The binder covered a largely hydrophobic helical surface, with an adjoining loop, on an SRPBCC family protein from the DPANN group. All structures and binding outcomes reported here were computed, and none was measured.

Target: MSEKDFVANNIKVRQVSIFDMGDLYKTMFRWFSQHNYDFQEKQYMEQTTQGGKHLEIGWETNRKISDYIKFHIDIKFLIVGLDSVEIEINNMKKKTNKGDVDMRFTAWLELDYEGKWEGNAFIKFLKEAYNKFIIKSRIEDYEAELHEELYEFIGEIKSYLNLYKFQGLEAQT

Starting minibinder: GEEEEEEEEEEIEEFTKKLLKRLKELVEKKGAKSFNELTEEDKKEIARELAEEHLPDGSKEDIDELAELFKEGFEELQ

This is the structural model for those sequences.
């Protein structure tokens, strides 16, 4: 009954890199916590193969923006060939990971998330008029805000995944 | 305290109250007691006037769409 207004749908970030999986997970969690999103891990599946671990992880997050509008960011992670490696930085051995990371991001506004404006045909038409025309500018501003917030998050994750790129630890391709 | 204007978002409650007040005024100006007593022409005229009040700089298409939503909604009032 609440209405969904998608800002981004299935945005892909994929990278083969060296990274600390535990630290990446904690970094992502902290970002949502710092931005006041409620967090729920909806899926966690791990399978060990000869080529490393295969991980599938699903996160659903949301934040109330007003009494009427809520932000949502949903993330799906597929990590293939996650393996432990040791690297040397400044003559110090450090345990970390390598793997193929595929992340998918979906962000959307939920309008009337409490469902208060339901129940009869007058209210149906009234709410449609309100959302499409009366608060159109406010909705557009929130769409832009959520889009900016999503891409800020994506940028931080990309930066994290590139930490070891310039230390000569990547495959030469 | 802070001015209420910093949280100036027209809540759907306020929008609804103002819309229904204006509807009542326009219906009475036509000499009727309810929207559904009006001719189809008068219903369209009132709905369009209200749409133009809310979208003074709106395109013809936007005003037409809003007017239709208003008219359909008002017809559901008993």
């Amino acid at each position: 009954m609440s209405e969904k207004d998608f800002v981004a749908n299935n945005i892909k970030v994929r990278q083969v890199s060296i990274f600390d999986m535990g630290d990446l997970y904690k970094t992502m969690f902290r970002w949502f916590s710092q931005h006041n999103y409620d967090f729920q891990e909806k899926q966690y599946m791990e399978q060990t193969t000869q080529g490393g671990k295969h991980l599938e992880i699903g996160w659903e997050t949301n934040r109330k923006i007003s009494d009427y509008i809520k932000f949502h960011i949903d993330i799906k992670f597929l990590i293939v060939g996650l393996d432990s490696v040791e690297i040397e930085i400044n003559n110090m051995k450090k345990k970390t990971n390598k793997g193929d990371v595929d992340m998918r991001f979906t962000a959307w506004l939920e309008l009337d998330y409490e469902g208060k404006w339901e129940g009869n045909a007058f209210i149906k038409f009234l709410k449609e008029a309100y959302n499409k025309f009366i608060i159109k500018s406010r909705i557009e501003d929130y769409e832009a805000e959520l889009h900016e917030e999503l891409y800020e998050f994506i940028g931080e994750i990309k930066s994290y995944l590139n930490l070891y790129k310039f230390q000569g630890l990547e495959a030469q391709t | 305290g802070e001015e209420e204007e910093e949280e100036e978002e027209e809540e759907i409650e306020e929008f609804t109250k103002k819309l229904l007040k204006r509807l009542k005024e326009l219906v009475e100006k036509k000499g009727a007691k309810s929207f559904n007593e009006l001719t189809e022409e008068d219903k369209k005229e009132i709905a369009r006037e209200l749409a133009e009040e809310h979208l003074p700089d709106g395109s013809k298409e936007d005003i037409d769409e809003l007017a239709e939503l208003f008219k359909e909604g008002f017809e559901e009032l008993q």

The binder's first and third helices lay against the target's Phe122, Phe125, Leu126, Tyr130 and Phe133, and the binder's Glu9 formed a salt bridge with target Arg138. Below, mutations always refer to the binder, and the residues contacted belong to the target.

Step 1 combined Glu10Asp, Phe15Leu and Leu66Ala. Glu10 had a backbone hydrogen bond with Tyr130, Phe15 rested on Leu126, Tyr130 and Ile134, and Leu66 on Ala129 and Phe133. According to the structural model, the mutations greatly decreased binding, so the starting design remained the current lead. No reliable pose emerged. Shrinking two hydrophobic side chains may have left the interface underfilled.

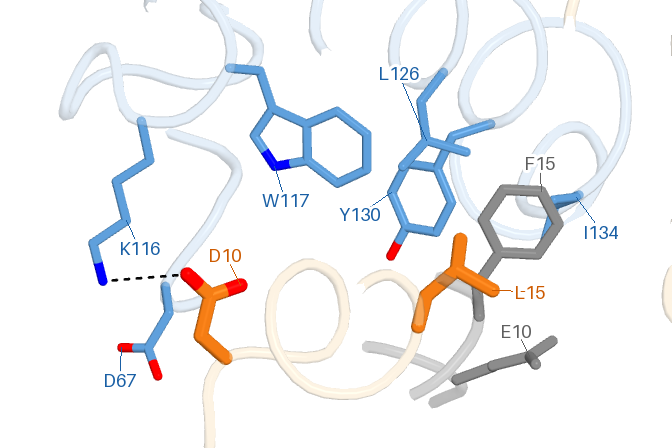
Phe15Leu and Glu10Asp near target Asp67, Leu126, Tyr130 and Ile134, with old side chains gray, new ones orange and target residues blue. Throughout, dashed lines are the polar contacts of just the one model drawn; the text counts only contacts that most of the models share.

Step 2 made Glu7Asp and Gly73Ala. Glu7 had no consistent partner, and Gly73, in the third helix, only grazed Phe122 and Phe125. In this variant the predicted hold was stronger, and it became the current lead. Ala73 packed against Phe122, and its methyl group plausibly filled a gap while favoring the helix. Asp7 sat near the like-charged Asp67. The binder's Glu8 gained hydrogen bonds with Ser66 and Asp67, while two backbone bonds to Tyr130 disappeared.

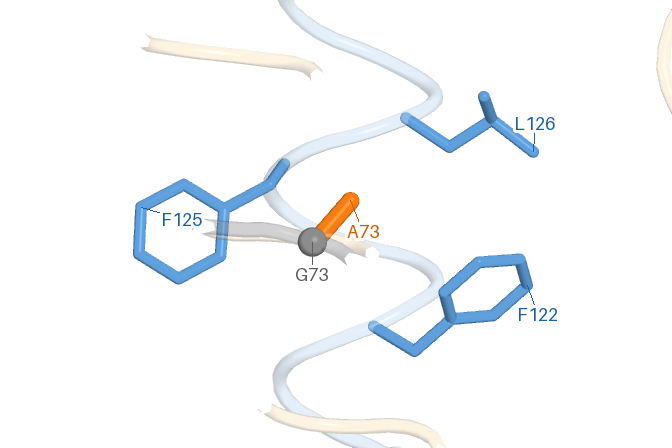
Gly73Ala beside target Phe122, Phe125 and Leu126.

Step 3 introduced Glu8Asp, Glu9Gln and Glu65Arg. Glu8 hydrogen-bonded to Ser66, Asp67 and Tyr142, Glu9 now lay near the acidic Asp67 and Asp112, and Glu65 paired with Lys132. The set was likely beneficial for binding and was carried forward. Asp8 lost Tyr142 but formed a salt bridge with Arg138, and neutral Gln9 hydrogen-bonded to Asp67 without the charge repulsion. These gains may have outweighed placing Arg65 beside the positive Lys132.

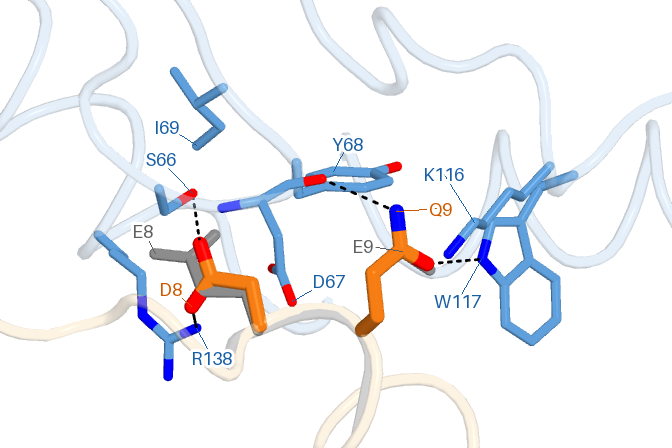
Glu8Asp and Glu9Gln near target Ser66, Asp67, Trp117 and Arg138.

Step 4 tried Asp8Glu and Ile12Phe. Asp8 linked Ser66, Asp67 and Arg138, while Ile12 sat against Tyr68, Trp117 and Tyr130. The model indicated decreased binding, and the pair was dropped. Glu8 regained Tyr142 but lost its backbone bond to Asp67. Phe12 exchanged Tyr68 for Leu126 and Lys127. The contacts did not clearly explain the decline.

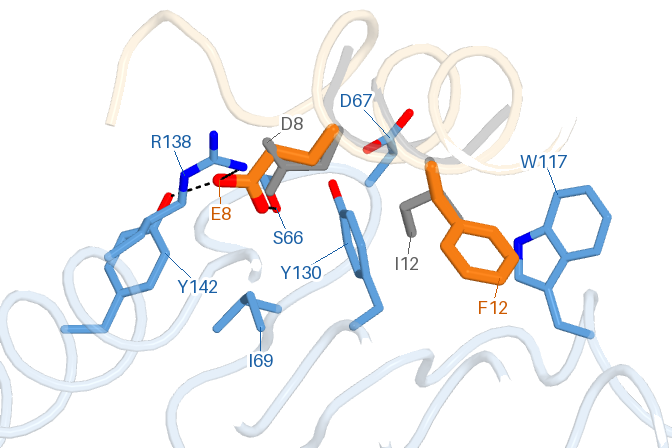
Asp8Glu and Ile12Phe among target Ser66, Trp117, Tyr130, Arg138 and Tyr142.

Step 5 made Phe15Tyr, Arg65Tyr, Ala73Glu and Glu76Ser. Phe15 lay on Leu126, Tyr130 and Ile134, Arg65 touched Phe133, and Ala73 and Glu76 both met Phe122 and Phe125. The predicted hold was much weaker, and the current lead stayed. The complex had no dependable pose. A hydroxyl at 15 or a charge at 73 could be costly against nonpolar surface, but neither was tested alone.

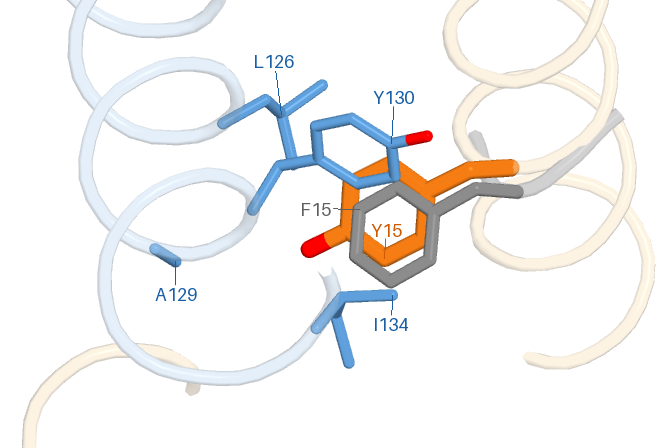
Phe15Tyr near target Leu126, Ala129, Tyr130 and Ile134.

Step 6 paired Leu69Val with Glu76Gln. Leu69 contacted Glu128, Ala129 and Phe133, and Glu76 contacted Ala121, Phe122 and Phe125. The pair was likely about neutral for binding and was not adopted. Val69 traded Phe133 for Phe125, and Gln76 kept the same partners, suggesting that position 76 supplied packing more than charge.

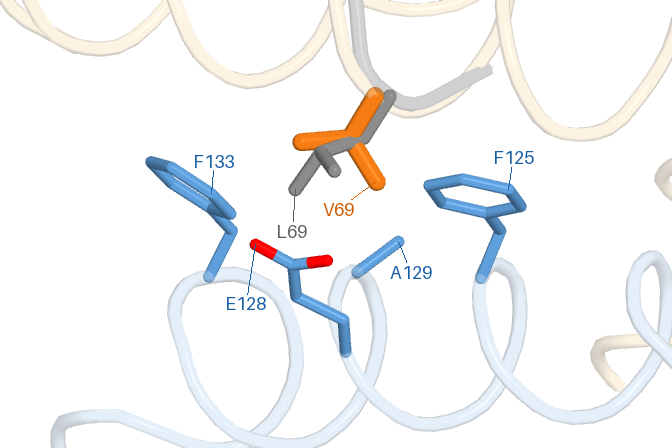
Leu69Val beside target Phe125, Glu128, Ala129 and Phe133.

Step 7 combined Ile12Val, Leu20Lys, Leu66Ser and Glu76Lys. Ile12 touched Tyr68, Trp117 and Tyr130, Leu20 and Glu76 shared Phe122, and Leu66 met Ala129 and Phe133. According to the model, binding decreased, and the variant was set aside. The binder took a different pose, with Val12 near Phe125 and Phe133, Ser66 on Phe122, and Lys76 over by Tyr130 and Arg138. Replacing two leucines with polar residues probably undermined the original arrangement.

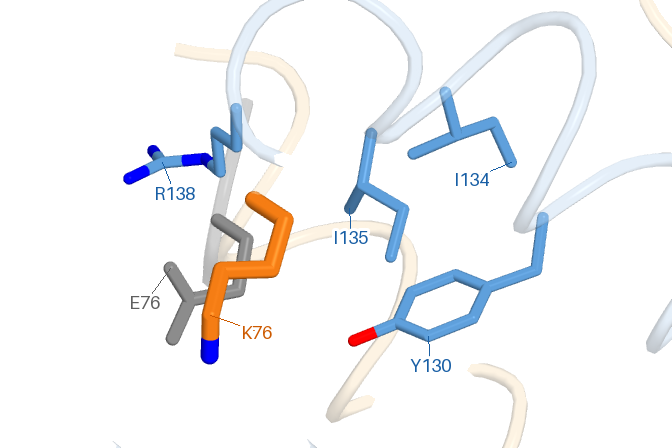
Glu76Lys near target Tyr130, Ile135 and Arg138, with the old binder laid onto the new pose.

Step 8 made Ile12Phe, His54Gln and Arg65Glu. Ile12 packed against Tyr68, Trp117 and Tyr130, His54 touched Ile134, and Arg65 lay on Phe133 near Lys132. The computed hold was weaker, leaving the current lead in place. Phe12 again reached Leu126 and Lys127 at the expense of Tyr68, Gln54 kept Ile134, and Glu65 restored the salt bridge with Lys132. These reasonable-looking contacts offered no clear cause.

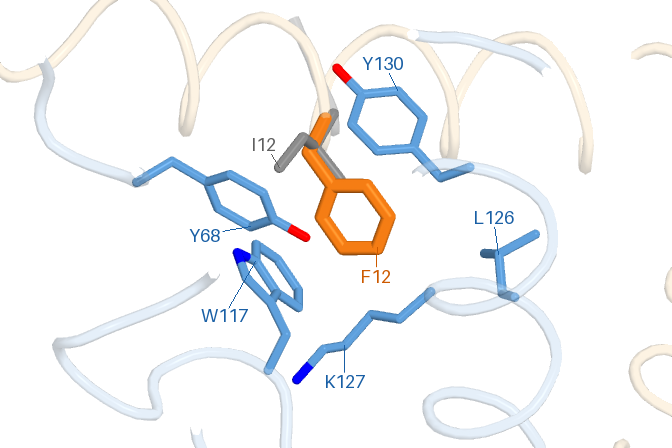
Ile12Phe among target Tyr68, Trp117, Leu126, Lys127 and Tyr130.

Step 9 introduced Glu6Gly, Asp8Glu, Gln9Gly and Ile12Phe. Glu6 only brushed Ser66 and Asp67, Asp8 paired with Arg138, Gln9 hydrogen-bonded to Asp67 and Trp117, and Ile12 met Tyr68, Trp117 and Tyr130. The set was likely beneficial for binding and became the current lead. Binder residues 6, 8, 9 and 10 all made backbone hydrogen bonds with Asp67. Glu8 packed among Tyr68, Ile135, Arg138 and Tyr142, and Phe12 added a backbone bond with Tyr130. Only the two glycines distinguished this variant from step 4, so together they made the difference. Their flexibility and lack of side chains probably let the chain settle against the target's loop.

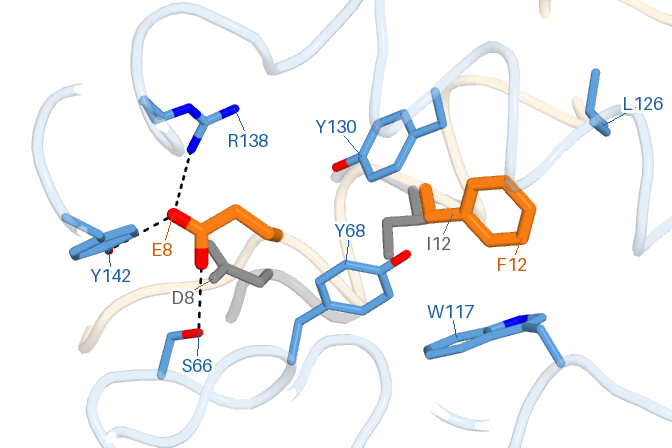
Asp8Glu and Ile12Phe near target Ser66, Tyr68, Trp117, Tyr130, Arg138 and Tyr142.

Step 10 tried Gly6Glu, Ala32Thr, Ala73Lys and Phe74Met. Gly6 bonded to the Asp67 backbone, Ala32 had no regular contact, Ala73 sat on Phe122 and Phe125, and Phe74 skimmed Phe122. Modelled binding fell sharply, and the mutations were discarded. Glu6 lost the backbone bond, Thr32 and Met74 had no lasting contacts, and Lys73 lay against both phenylalanines. The missing bond and a charge on aromatic surface were both plausible causes.

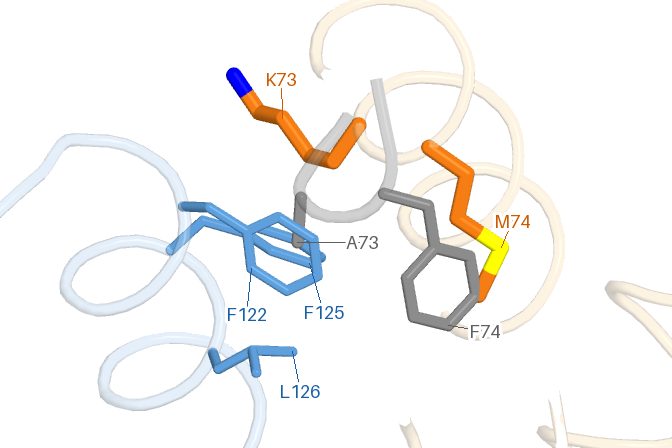
Ala73Lys and Phe74Met beside target Phe122, Phe125 and Leu126.

Step 11 combined Gly6Glu, Phe12Ile, Leu66Val and Ala73Lys. Gly6 held Asp67, Phe12 spanned Trp117, Leu126, Lys127 and Tyr130, Leu66 met Ala129 and Phe133, and Ala73 met Phe122 and Phe125. The predicted hold was far weaker, and nothing was kept. The binder's placement was uncertain. Glu6 and Lys73, shared with step 10, were again suspects, now alongside two smaller hydrophobic residues.

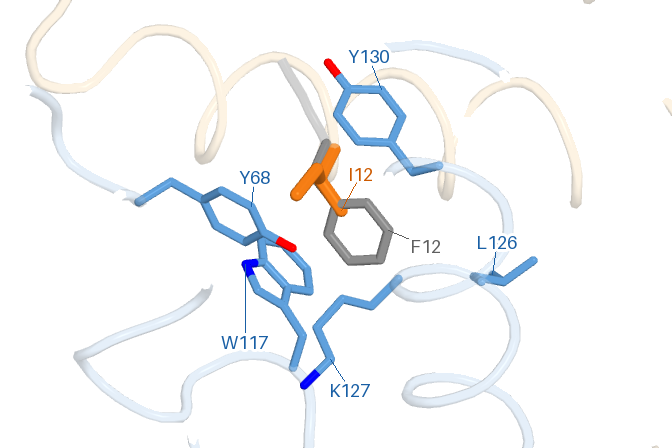
Phe12Ile near target Tyr68, Trp117, Leu126, Lys127 and Tyr130.

Step 12 paired Phe12Ile with Ala73Tyr. Phe12 lay between Trp117, Leu126, Lys127 and Tyr130, and Ala73 against Phe122 and Phe125. The pair was likely very detrimental to binding and was dropped. Ile12 retained only Trp117 and Tyr130. Tyr73 gained hydrogen bonds to the backbone of Phe125 and Leu126, but the binder's Thr16 and Leu19 lost their contacts with Phe122 and Leu126, respectively. The bulky ring may have wedged the first helix away.

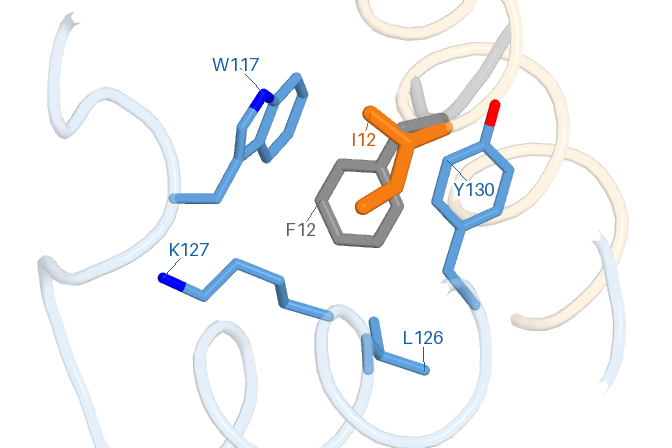
Phe12Ile beside target Trp117, Leu126, Lys127 and Tyr130.

Step 13 made Glu10Ser, Glu11Thr, Leu69Met and Phe70Thr. Glu10 had a backbone bond with Asp67, Glu11 paired with Arg138, Leu69 touched Glu128, Ala129 and Phe133, and Phe70 covered Leu126 and Ala129. The model showed decreased binding, so the current lead stood. Ser10 and Met69 kept their partners, but Thr11 exchanged the salt bridge for contact with Tyr130, and Thr70 no longer reliably reached the target. Either loss could have contributed.

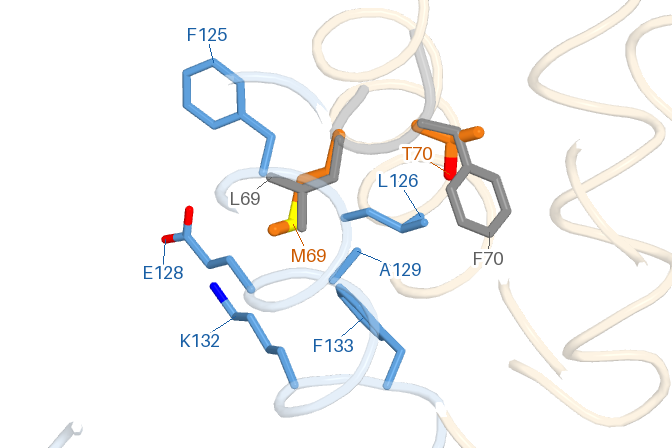
Leu69Met and Phe70Thr near target Leu126, Glu128, Ala129 and Phe133.

Step 14 introduced Asp7Leu, Glu10Phe, Thr16Glu and Leu66Phe. Asp7 now paired with Arg138, Glu10 bonded to Asp67, Thr16 touched Phe122 and Leu126, and Leu66 sat on Ala129 and Phe133. The computed hold was much weaker, and the variant was not retained. Leu7 and Phe10 only grazed the target's loop, Glu16 lost Phe122, and Phe66 added Ile134. The extra hydrophobic bulk apparently could not compensate for the lost polar links.

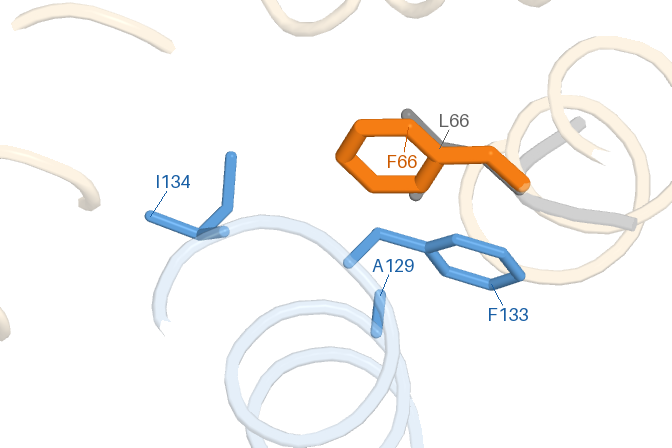
Leu66Phe against target Ala129, Phe133 and Ile134.

Step 15 combined Phe12Thr, Leu66Ala and Phe70Leu. Phe12 contacted Trp117, Leu126, Lys127 and Tyr130, Leu66 contacted Ala129 and Phe133, and Phe70 contacted Leu126 and Ala129. The set was likely highly detrimental to binding and was discarded. No pose could be trusted. All three side chains had shrunk, which probably removed too much hydrophobic packing.

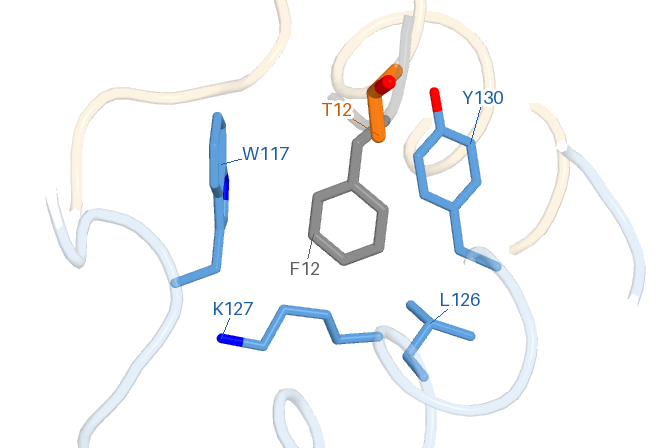
Phe12Thr near target Trp117, Leu126, Lys127 and Tyr130, with the variant laid onto the earlier design's pose.

The best design came from step 9. Its interface was confidently modelled, and its predicted binding was far better than at the start. Its net mutations were Glu6Gly, Glu7Asp, Glu9Gly, Ile12Phe, Glu65Arg and Gly73Ala.

Final sequence: GEEEEGDEGEEFEEFTKKLLKRLKELVEKKGAKSFNELTEEDKKEIARELAEEHLPDGSKEDIDRLAELFKEAFEELQ

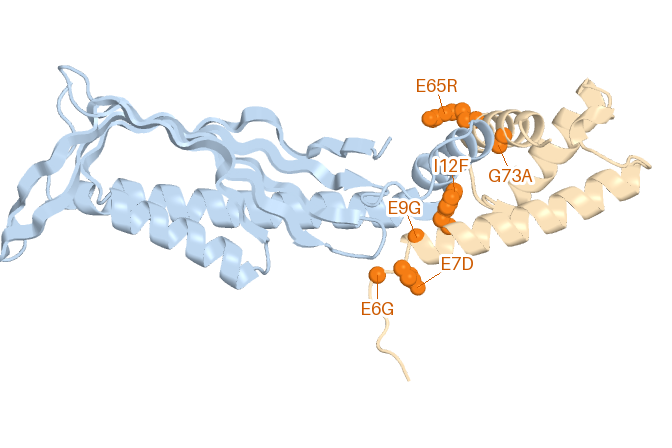
The final complex, with the target pale blue, the binder pale orange and side chains that differ from the start as orange spheres.

The predictions favored a binder that covered the target's helical surface, from Phe122 to Ile134, with the hydrophobic side chains of Phe15, Leu20, Leu66, Leu69 and Phe70. They favored a small alanine at binder position 73, against the target's Phe122 and Phe125. Near the binder's N-terminus, they favored glycines at 6 and 9 for backbone bonding with target Asp67, and acidic residues at 7, 8 and 11 facing target Arg138. Phe12, between the target's Trp117 and Tyr130, appeared in an improved design only alongside those glycines. Positions 69 and 76 tolerated a conservative pair of changes.

The predictions argued against charged or bulky residues at 73, replacing Leu66, shrinking Phe15 or Phe70, and putting hydrophobic residues at 7 and 10. Because mutations always came in groups, these preferences were inferences about individual positions. New salt bridges or hydrogen bonds did not by themselves ensure better predicted binding.